The target here is formate dehydrogenase from Gammaproteobacteria (possibly just one domain of it), and the binder is a nanobody. The chemical problem is a mixed surface. Most of the site is helical, with greasy residues (Ile16, Ala39, Phe40) sitting close to polar ones (Gln15, Asn19, His36) and a positively charged pair, Lys31 and Lys32. A loop adds Ile20 and Ile22. A binder has to cover the grease, satisfy the polar groups and deal with the lysines, all at once.

Residues are numbered sequentially along each chain shown.

Target sequence: MSENELSHLIKMANQIASNIGIGSTEEDCVKKVVTHITAFWALPMRQKICANMEEFAEDLNPIATKALLEIQANLKAA

Starting nanobody: QVQLQESGGGLVQAGGSLRLSCAASGSTFRIDALGWYRQAPGKEREQVAGIYPGGGTNYADSVKGRFTISRDNDTVYLQMNSLKPEDTAVYYCAALVDILNEGGELGVYWGQGTQVTVSS

Backbone model:
Amino acid sequence: MSENELSHLIKMANQIASNIGIGSTEEDCVKKVVTHITAFWALPMRQKICANMEEFAEDLNPIATKALLEIQANLKAA
Amino acid sequence: QVQLQESGGGLVQAGGSLRLSCAASGSTFRIDALGWYRQAPGKEREQVAGIYPGGGTNYADSVKGRFTISRDNDTVYLQMNSLKPEDTAVYYCAALVDILNEGGELGVYWGQGTQVTVSS
């Protein structure tokens, strides 16, 4: 996956986090983002973004960050 | 509890257009996300477009400017213009919903897929 693809994944994660939880608590919004990405993103996409989170930590909004940390933990437990 | 039914796929020549539809039905639910995904033979499934509460949208770079996602109530559409042979794939409608009569549990639903074939 190219660096342009990683940048695109970061942008998509932020967009999902900003849009999916309108009217919800932060906790519910994080849950919705985790469920969305886990269900709809292919495994290589999830692996790529989670493997590179530290490099792009400042580019992720707080809800996307919390959701991706949970997804990363789930990938390691698998 | 929620069913997704796609329609509008088919065979079209390059440069042509198709409009996909996906109707969500079932008992009480609230839609948190609707989207179109596609999978070509030998490739990973990819998001084509998504639409969210409040009207926010996103698109894969490969379709931006050619495809438009829209929503009318519980029906989502994908207008596909300037089609290319590389757009050939099975297209799936997908939804993330809040199932209101089950204590706010999130449900993940996929349609059965509709074939889009773009000939050169």
């Amino acid at each position: 996956m190219s660096e342009n693809e990683l940048s695109h994944l970061i942008k998509m994660a932020n967009q999902i986090a900003s849009n999916i939880g309108i009217g919800s608590t932060e906790e519910d919004c994080v849950k919705k983002v985790v469920t969305h990405i886990t269900a709809f993103w292919a495994l290589p996409m999830r692996q790529k973004i989670c493997a590179n989170m530290e490099e792009f930590a400042e580019d992720l909004n707080p809800i996307a960050t919390k959701a991706l940390l949970e997804i990363q933990a789930n990938l390691k437990a698998a | 509890q929620v069913q997704l039914q796609e329609s509008g796929g088919g065979l079209v020549q390059a440069g042509g257009s198709l409009r996909l539809s996906c109707a969500a039905s079932g008992s009480t639910f609230r839609i948190d996300a609707l989207g179109w995904y596609r999978q070509a033979p030998g490739k990973e499934r990819e998001q084509v477009a998504g639409i969210y509460p409040g009207g926010g949208t996103n698109y894969a770079d490969s379709v931006k400017g050619r495809f438009t996602i829209s929503r009318d109530n519980d029906t989502v559409y994908l207008q596909m213009n300037s089609l290319k042979p590389e757009d050939t794939a099975v297209y799936y409608c997908a939804a993330l919903v809040d199932i209101l009569n089950e204590g706010g549990e999130l449900g993940v639903y996929w349609g059965q897929g509709t074939q889009v074939t773009v000939s050169s």

Everything below, structures and outcomes alike, is computed by modelling and not measured, so whether any of these proteins really binds is unknown.

In the starting model, CDR1 of the binder places Asp32 in a salt bridge with target Lys32, while binder Arg30 sits near that same lysine with a matching charge. Tyr52 in CDR2 lies against Ile16 and Asn19. In CDR3, Leu96 covers Ile20, Thr35 and Phe40, Leu106 covers Lys31, Lys32 and Thr35, and Val108 touches Ala39 and Phe40. The starting nanobody is the first current lead.

The first design carries Y52I, in CDR2. The mutation likely makes the binder much looser than the current lead. Tyr52 was resting on target Ile16 and Asn19; with Ile there, the model no longer settles on a reliable placement, so no new contacts can be read. Ile is greasy but has neither an aromatic ring nor a hydroxyl, which may be what this mixed patch misses. The starting nanobody remains the lead.

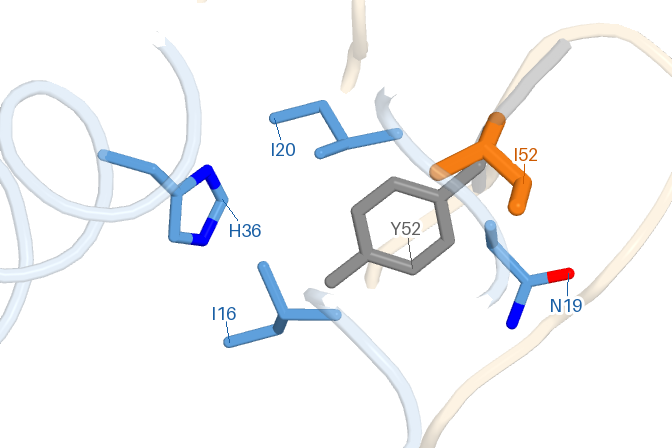
Y52I laid onto the earlier design's pose, with the old side chain gray, the new one orange and target residues Ile16, Asn19, Ile20 and His36 blue. Dashes in these pictures mark polar contacts in a single prediction; the discussion ignores those that don't recur across predictions.

Next comes R30Q/D32N, both in CDR1. Following this pair, the binder is predicted to bind the target far more weakly. Arg30 was near target Lys32 with the same charge, and Asp32 was bridged to that lysine. Both changes remove charge, and the modelled interface becomes unreliable. Losing the acid opposite Lys32 is a plausible cause, but the two mutations came together, so neither can be blamed alone. The lead is unchanged.

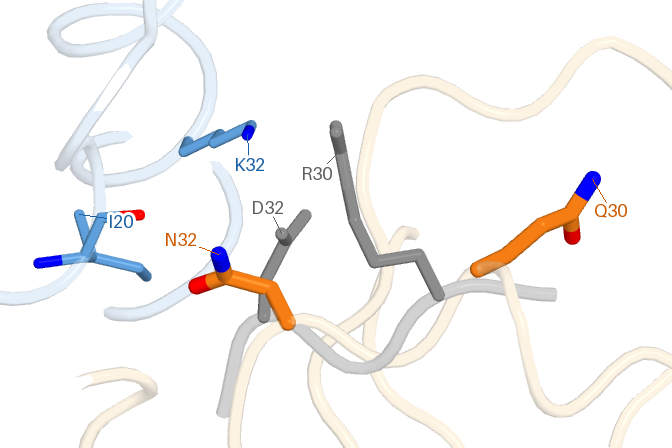
R30Q and D32N laid onto the earlier design's pose, with target residues Ile20 and Lys32.

G56D puts an acid in CDR2, where Gly56 only grazes target Asn19. The G56D variant is predicted to show much weaker binding than the current lead. No trustworthy pose comes out, so the contacts don't explain the drop. Asp adds both bulk and a negative charge to a spot that had neither, and either could be at fault. The lead stays put.

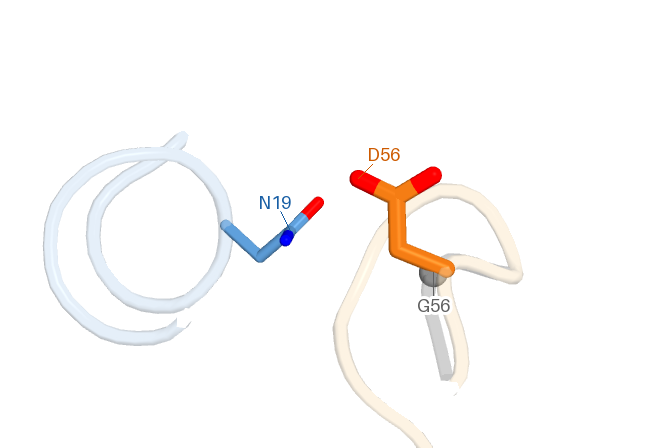
G56D laid onto the earlier design's pose, next to target Asn19.

Y52H returns to the CDR2 tyrosine. The mutation likely makes the binder looser than the current lead, by a plain margin. The Tyr contacts with target Ile16 and Asn19 can't be confirmed for His, because the placement is uncertain. His is aromatic too, but smaller and more polar, so it may cover Ile16 less well. The lead is still the starting nanobody.

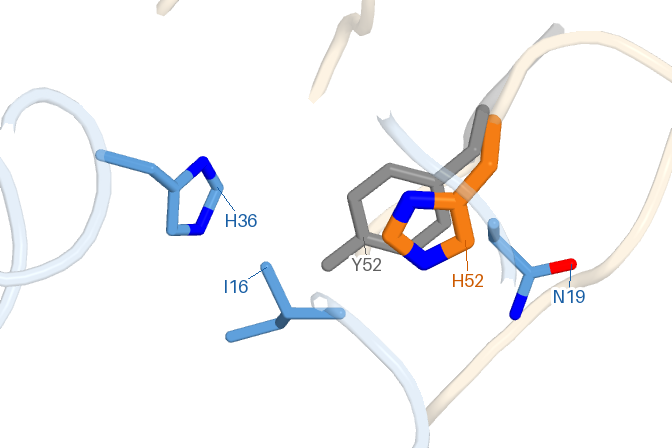
Y52H laid onto the earlier design's pose, with target residues Ile16, Asn19 and His36.

D32T/Y52F changes CDR1 and CDR2 together. Following these mutations, the binder is expected to bind the target far more weakly. Thr can't replace the salt bridge that Asp32 made with target Lys32, and Phe keeps the ring of Tyr52 but drops its hydroxyl. The missing charge is a reasonable suspect, though nothing here separates the two, and the model offers no dependable pose. The lead doesn't change.

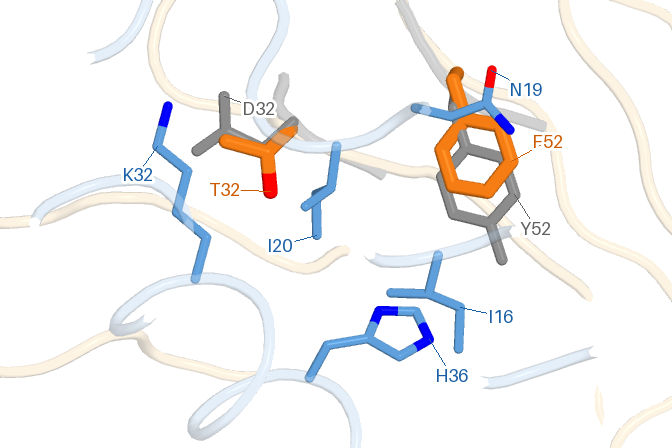
D32T and Y52F laid onto the earlier design's pose, with target residues Ile16, Asn19, Ile20, Lys32 and His36.

Y52W swaps the same tyrosine for the largest aromatic side chain. The Y52W variant is expected to show weaker binding than the current lead, again by a plain margin. Tyr52 had target Ile16 and Asn19 as partners; for Trp the contacts are too uncertain to list. An aromatic ring alone doesn't seem to be enough, and Trp's extra size may be awkward here. The lead holds.

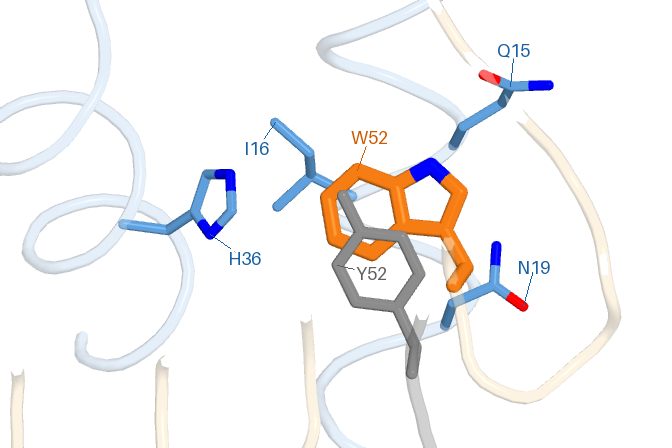
Y52W in close-up, with target residues Gln15, Ile16, Asn19 and His36.

A33S/D98E pairs a CDR1 mutation with one in CDR3. Together they likely make the binder tighter than the current lead, by a plain margin. Ala33 only brushed target Ile20 and His36, whereas Ser33 hydrogen-bonds to His36. Asp98 had no steady partner, whereas Glu98 forms a salt bridge with target Lys32, perhaps because its side chain is longer. A like-charge approach between binder Lys64 and target Lys11 also disappears. The gain can't be divided between the two mutations. This design becomes the current lead, so Ser33 and Glu98 carry forward.

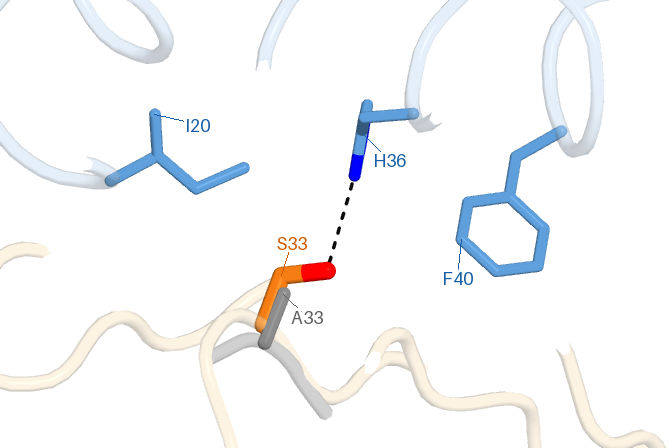
A33S in close-up, with target residues Ile20, His36 and Phe40.

G56H revisits the CDR2 glycine. Following it, the binder is predicted to bind the target about as strongly as before. Gly56 barely met target Asn19; His56 lies properly against it, yet the added contact buys nothing visible. Bulk at this position looks tolerable in this background, which makes the negative charge of the earlier Asp the likelier problem. The lead keeps Gly56.

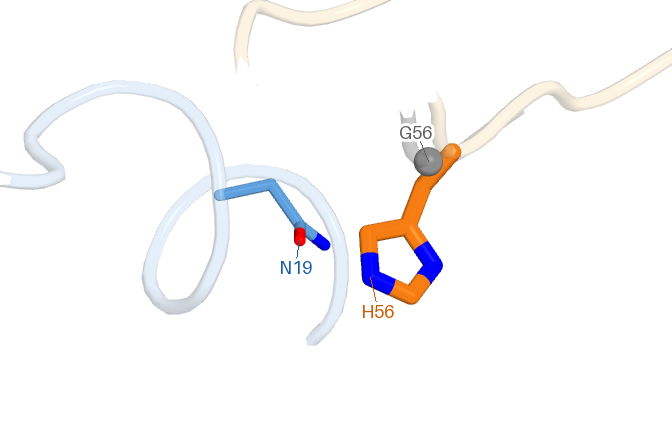
G56H in close-up, with target Asn19.

S33Y/Y52N changes CDR1 and CDR2 at once. The double variant is predicted to show much weaker binding than the current lead. Ser33 was hydrogen-bonded to target His36, and Tyr52 in this lead touches His36 as well as Ile16 and Asn19. With Tyr33 and Asn52 the pose is unreliable. Asn is small and polar, a poor stand-in for an aromatic ring over Ile16, but the large Tyr33 could be just as much to blame. The lead is unchanged.

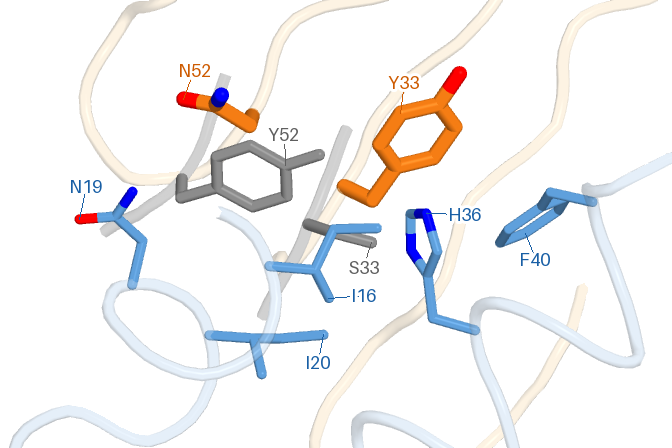
S33Y and Y52N in close-up, with target residues Ile16, Asn19, Ile20, His36 and Phe40.

Y52H appears again, now alongside Ser33 and Glu98. It likely makes the binder much looser than the current lead, a bigger drop than the same mutation gave in the starting nanobody. Tyr52 has three partners to lose here, target Ile16, Asn19 and His36, and no confident contacts replace them. The smaller, more polar His again seems a poor substitute. Tyr52 stays in the lead.

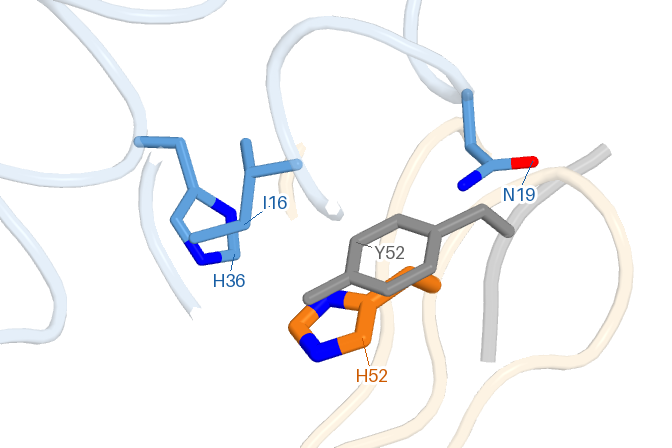
Y52H in close-up, with target residues Ile16, Asn19 and His36.

D32Q tests the CDR1 acid on its own. Following this mutation, the binder is predicted to bind the target far more weakly. Asp32 was bridged to target Lys32; Gln is polar but uncharged, so it can't form that salt bridge, and the modelled placement turns unreliable. With nothing else altered, the missing negative charge is the simplest explanation. The lead keeps Asp32.

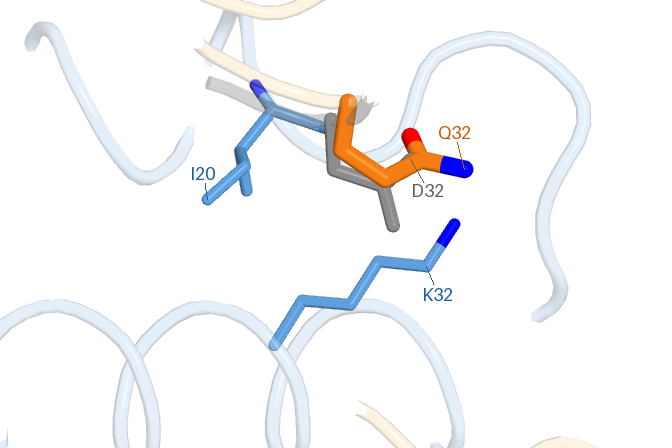
D32Q laid onto the earlier design's pose, with target residues Ile20 and Lys32.

L96N moves to CDR3. The L96N variant is expected to show much weaker binding than the current lead. Leu96 was lying across target Lys32, Thr35, His36 and Phe40; with Asn there, no dependable contacts remain to describe. Swapping a greasy side chain for a polar one beside Phe40 probably costs hydrophobic cover. The lead keeps Leu96.

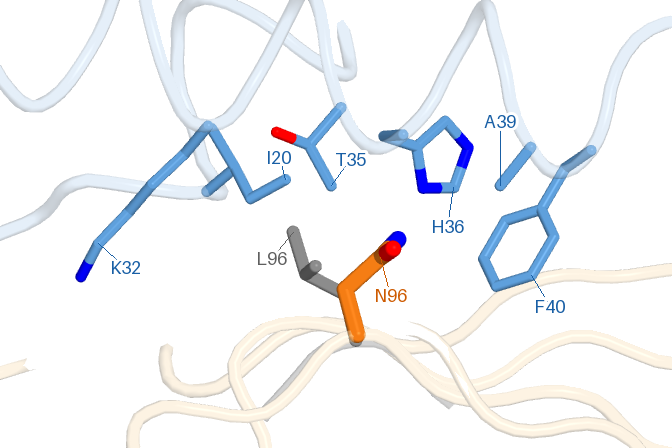
L96N in close-up, with target residues Ile20, Lys32, Thr35, His36, Ala39 and Phe40.

D32W puts a large aromatic where the CDR1 acid was. It likely makes the binder much looser than the current lead. The salt bridge to target Lys32 can't form with Trp, and the model doesn't commit to a pose. As with Gln, the negative charge is gone, and Trp's bulk evidently doesn't make up for it. Asp32 stays.

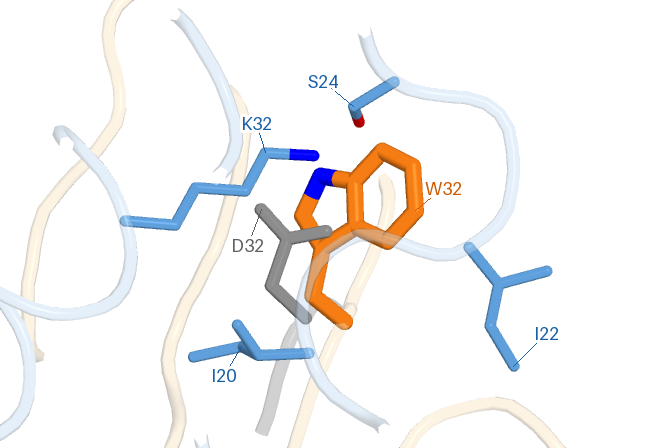
D32W laid onto the earlier design's pose, with target residues Ile20, Ile22, Ser24 and Lys32.

V108A trims a CDR3 side chain. Following it, the binder is predicted to bind the target more strongly, by a plain margin. Val108 touched target Ala39 and Phe40; Ala108 keeps only Phe40. Elsewhere, Tyr52 picks up Ile20, and Arg30 no longer crowds Lys32. The smaller side chain may let the rest of the interface settle better, although that is a guess from the shifted contacts. This is the new current lead, carrying Ala108.

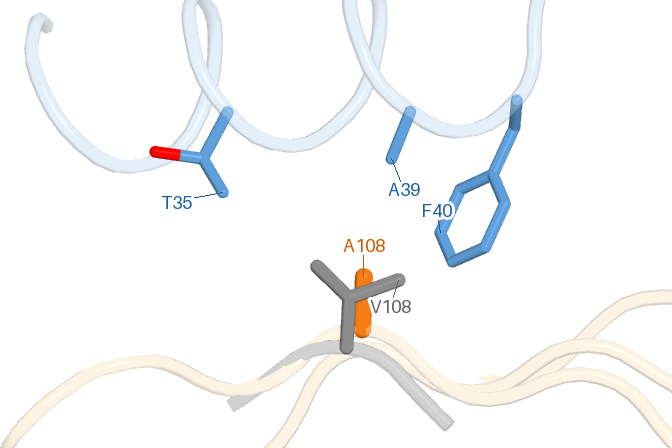
V108A in close-up, with target residues Thr35, Ala39 and Phe40.

G54K adds a long, charged side chain in CDR2. The G54K variant is predicted to show stronger binding than the current lead, again by a plain margin. Gly54 had no steady partner; Lys54 lies against target Asn19 and Ile22 and shares a backbone-to-backbone hydrogen bond with Asn19. Neighbouring Pro53 now meets Ile20 and Ile22, and the backbone of Gly56 hydrogen-bonds to Asn19. Some contacts go: Glu44 with Pro44, Tyr52 with Ile20, Asn58 with Gln15. The extra reach of Lys probably helps cover this loop. Lys54 joins the lead.

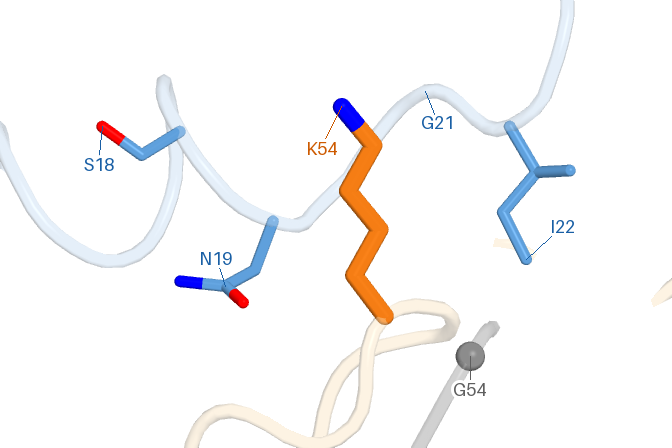
G54K in close-up, with target residues Ser18, Asn19, Gly21 and Ile22.

K54G/N58E reverses that CDR2 mutation and adds an acid nearby. Together they likely make the binder much looser than the current lead. Gly54 loses its partners Asn19 and Ile22, and Pro53 lets go of Ile20 and Ile22. Asn58 was lying against target Met12, but Glu58 only skims Met12, Gln15 and Ile16. Binder Gln47 also loses Met12, while Glu44 regains Pro44. A charged side chain suits greasy Met12 poorly, but the shares of the two mutations remain unknown. The lead is kept.

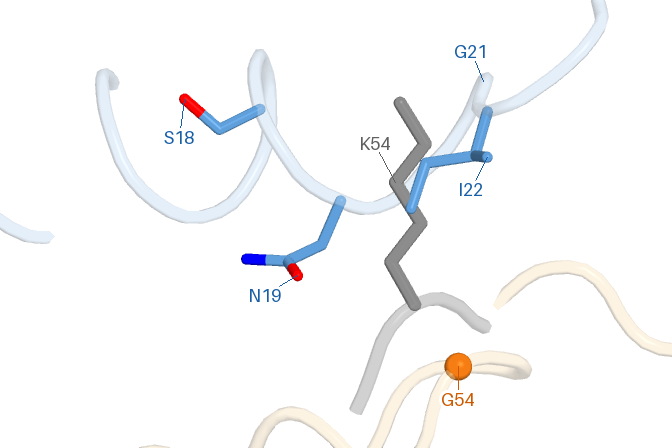
K54G in close-up, with target residues Ser18, Asn19, Gly21 and Ile22.

A108V restores the original CDR3 valine. Following it, the binder is expected to bind the target more weakly, by a plain margin. Val108 regains target Ala39 beside Phe40, but Gln47 loses Met12, Leu96 loses Phe40, and Glu98 no longer lies against Lys32. The larger side chain seems to gain one local contact at the expense of others. Ala108 stays.

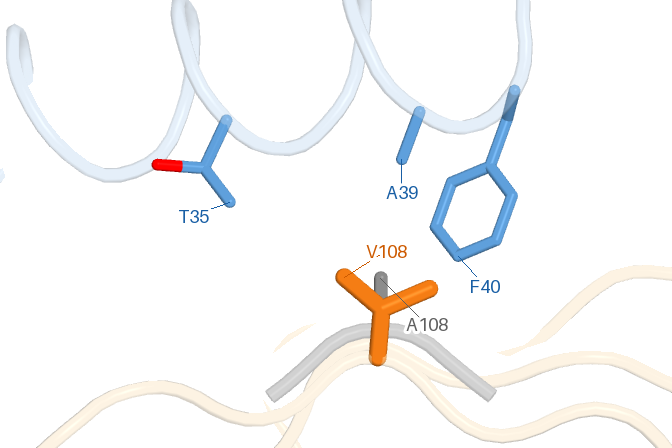
A108V in close-up, with target residues Thr35, Ala39 and Phe40.

The best design overall is therefore the one carrying A33S, D98E, V108A and G54K, and its predicted binding is far stronger than that of the starting nanobody.

Final sequence: QVQLQESGGGLVQAGGSLRLSCAASGSTFRIDSLGWYRQAPGKEREQVAGIYPKGGTNYADSVKGRFTISRDNDTVYLQMNSLKPEDTAVYYCAALVEILNEGGELGAYWGQGTQVTVSS

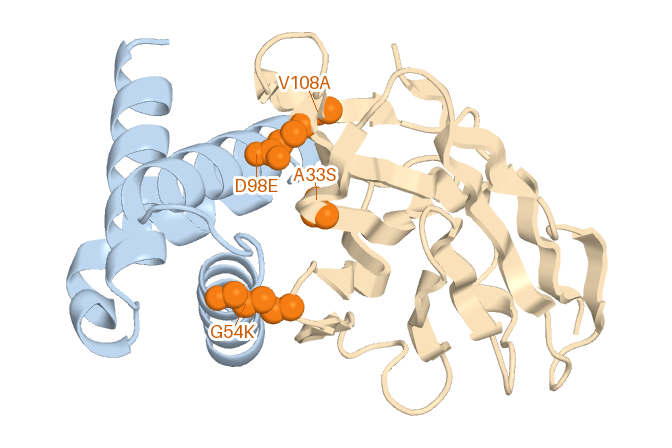
The whole final complex, target pale blue and binder pale orange, with the side chains that differ from the start as orange spheres.

So what does this target want? The predictions favor negative charge facing target Lys32. Asp32 is the firmest case: Gln and Trp each fail there alone, and Asn and Thr fail in company. Glu98 appears to add a second acid, though it arrived together with Ser33, whose hydrogen bond to His36 may share the credit.

At position 52, keep Tyr. Ile, His and Trp all lose on their own, and Phe and Asn lose in pairs, so Ile16 and Asn19 seem to want an aromatic side chain with some polarity and the right size. In CDR3, keep Leu96 greasy over Thr35, His36 and Phe40, and keep position 108 small: Ala beats Val in both directions, even though Val touches more of the target locally.

Around Asn19 and Ile22, a long side chain at position 54 is favored, with Lys the only one tried against Gly. Position 56 tolerates His without benefit, but Asp there is best avoided. An acid at position 58, near Met12, is also suspect, though it was only seen alongside the loss of Lys54.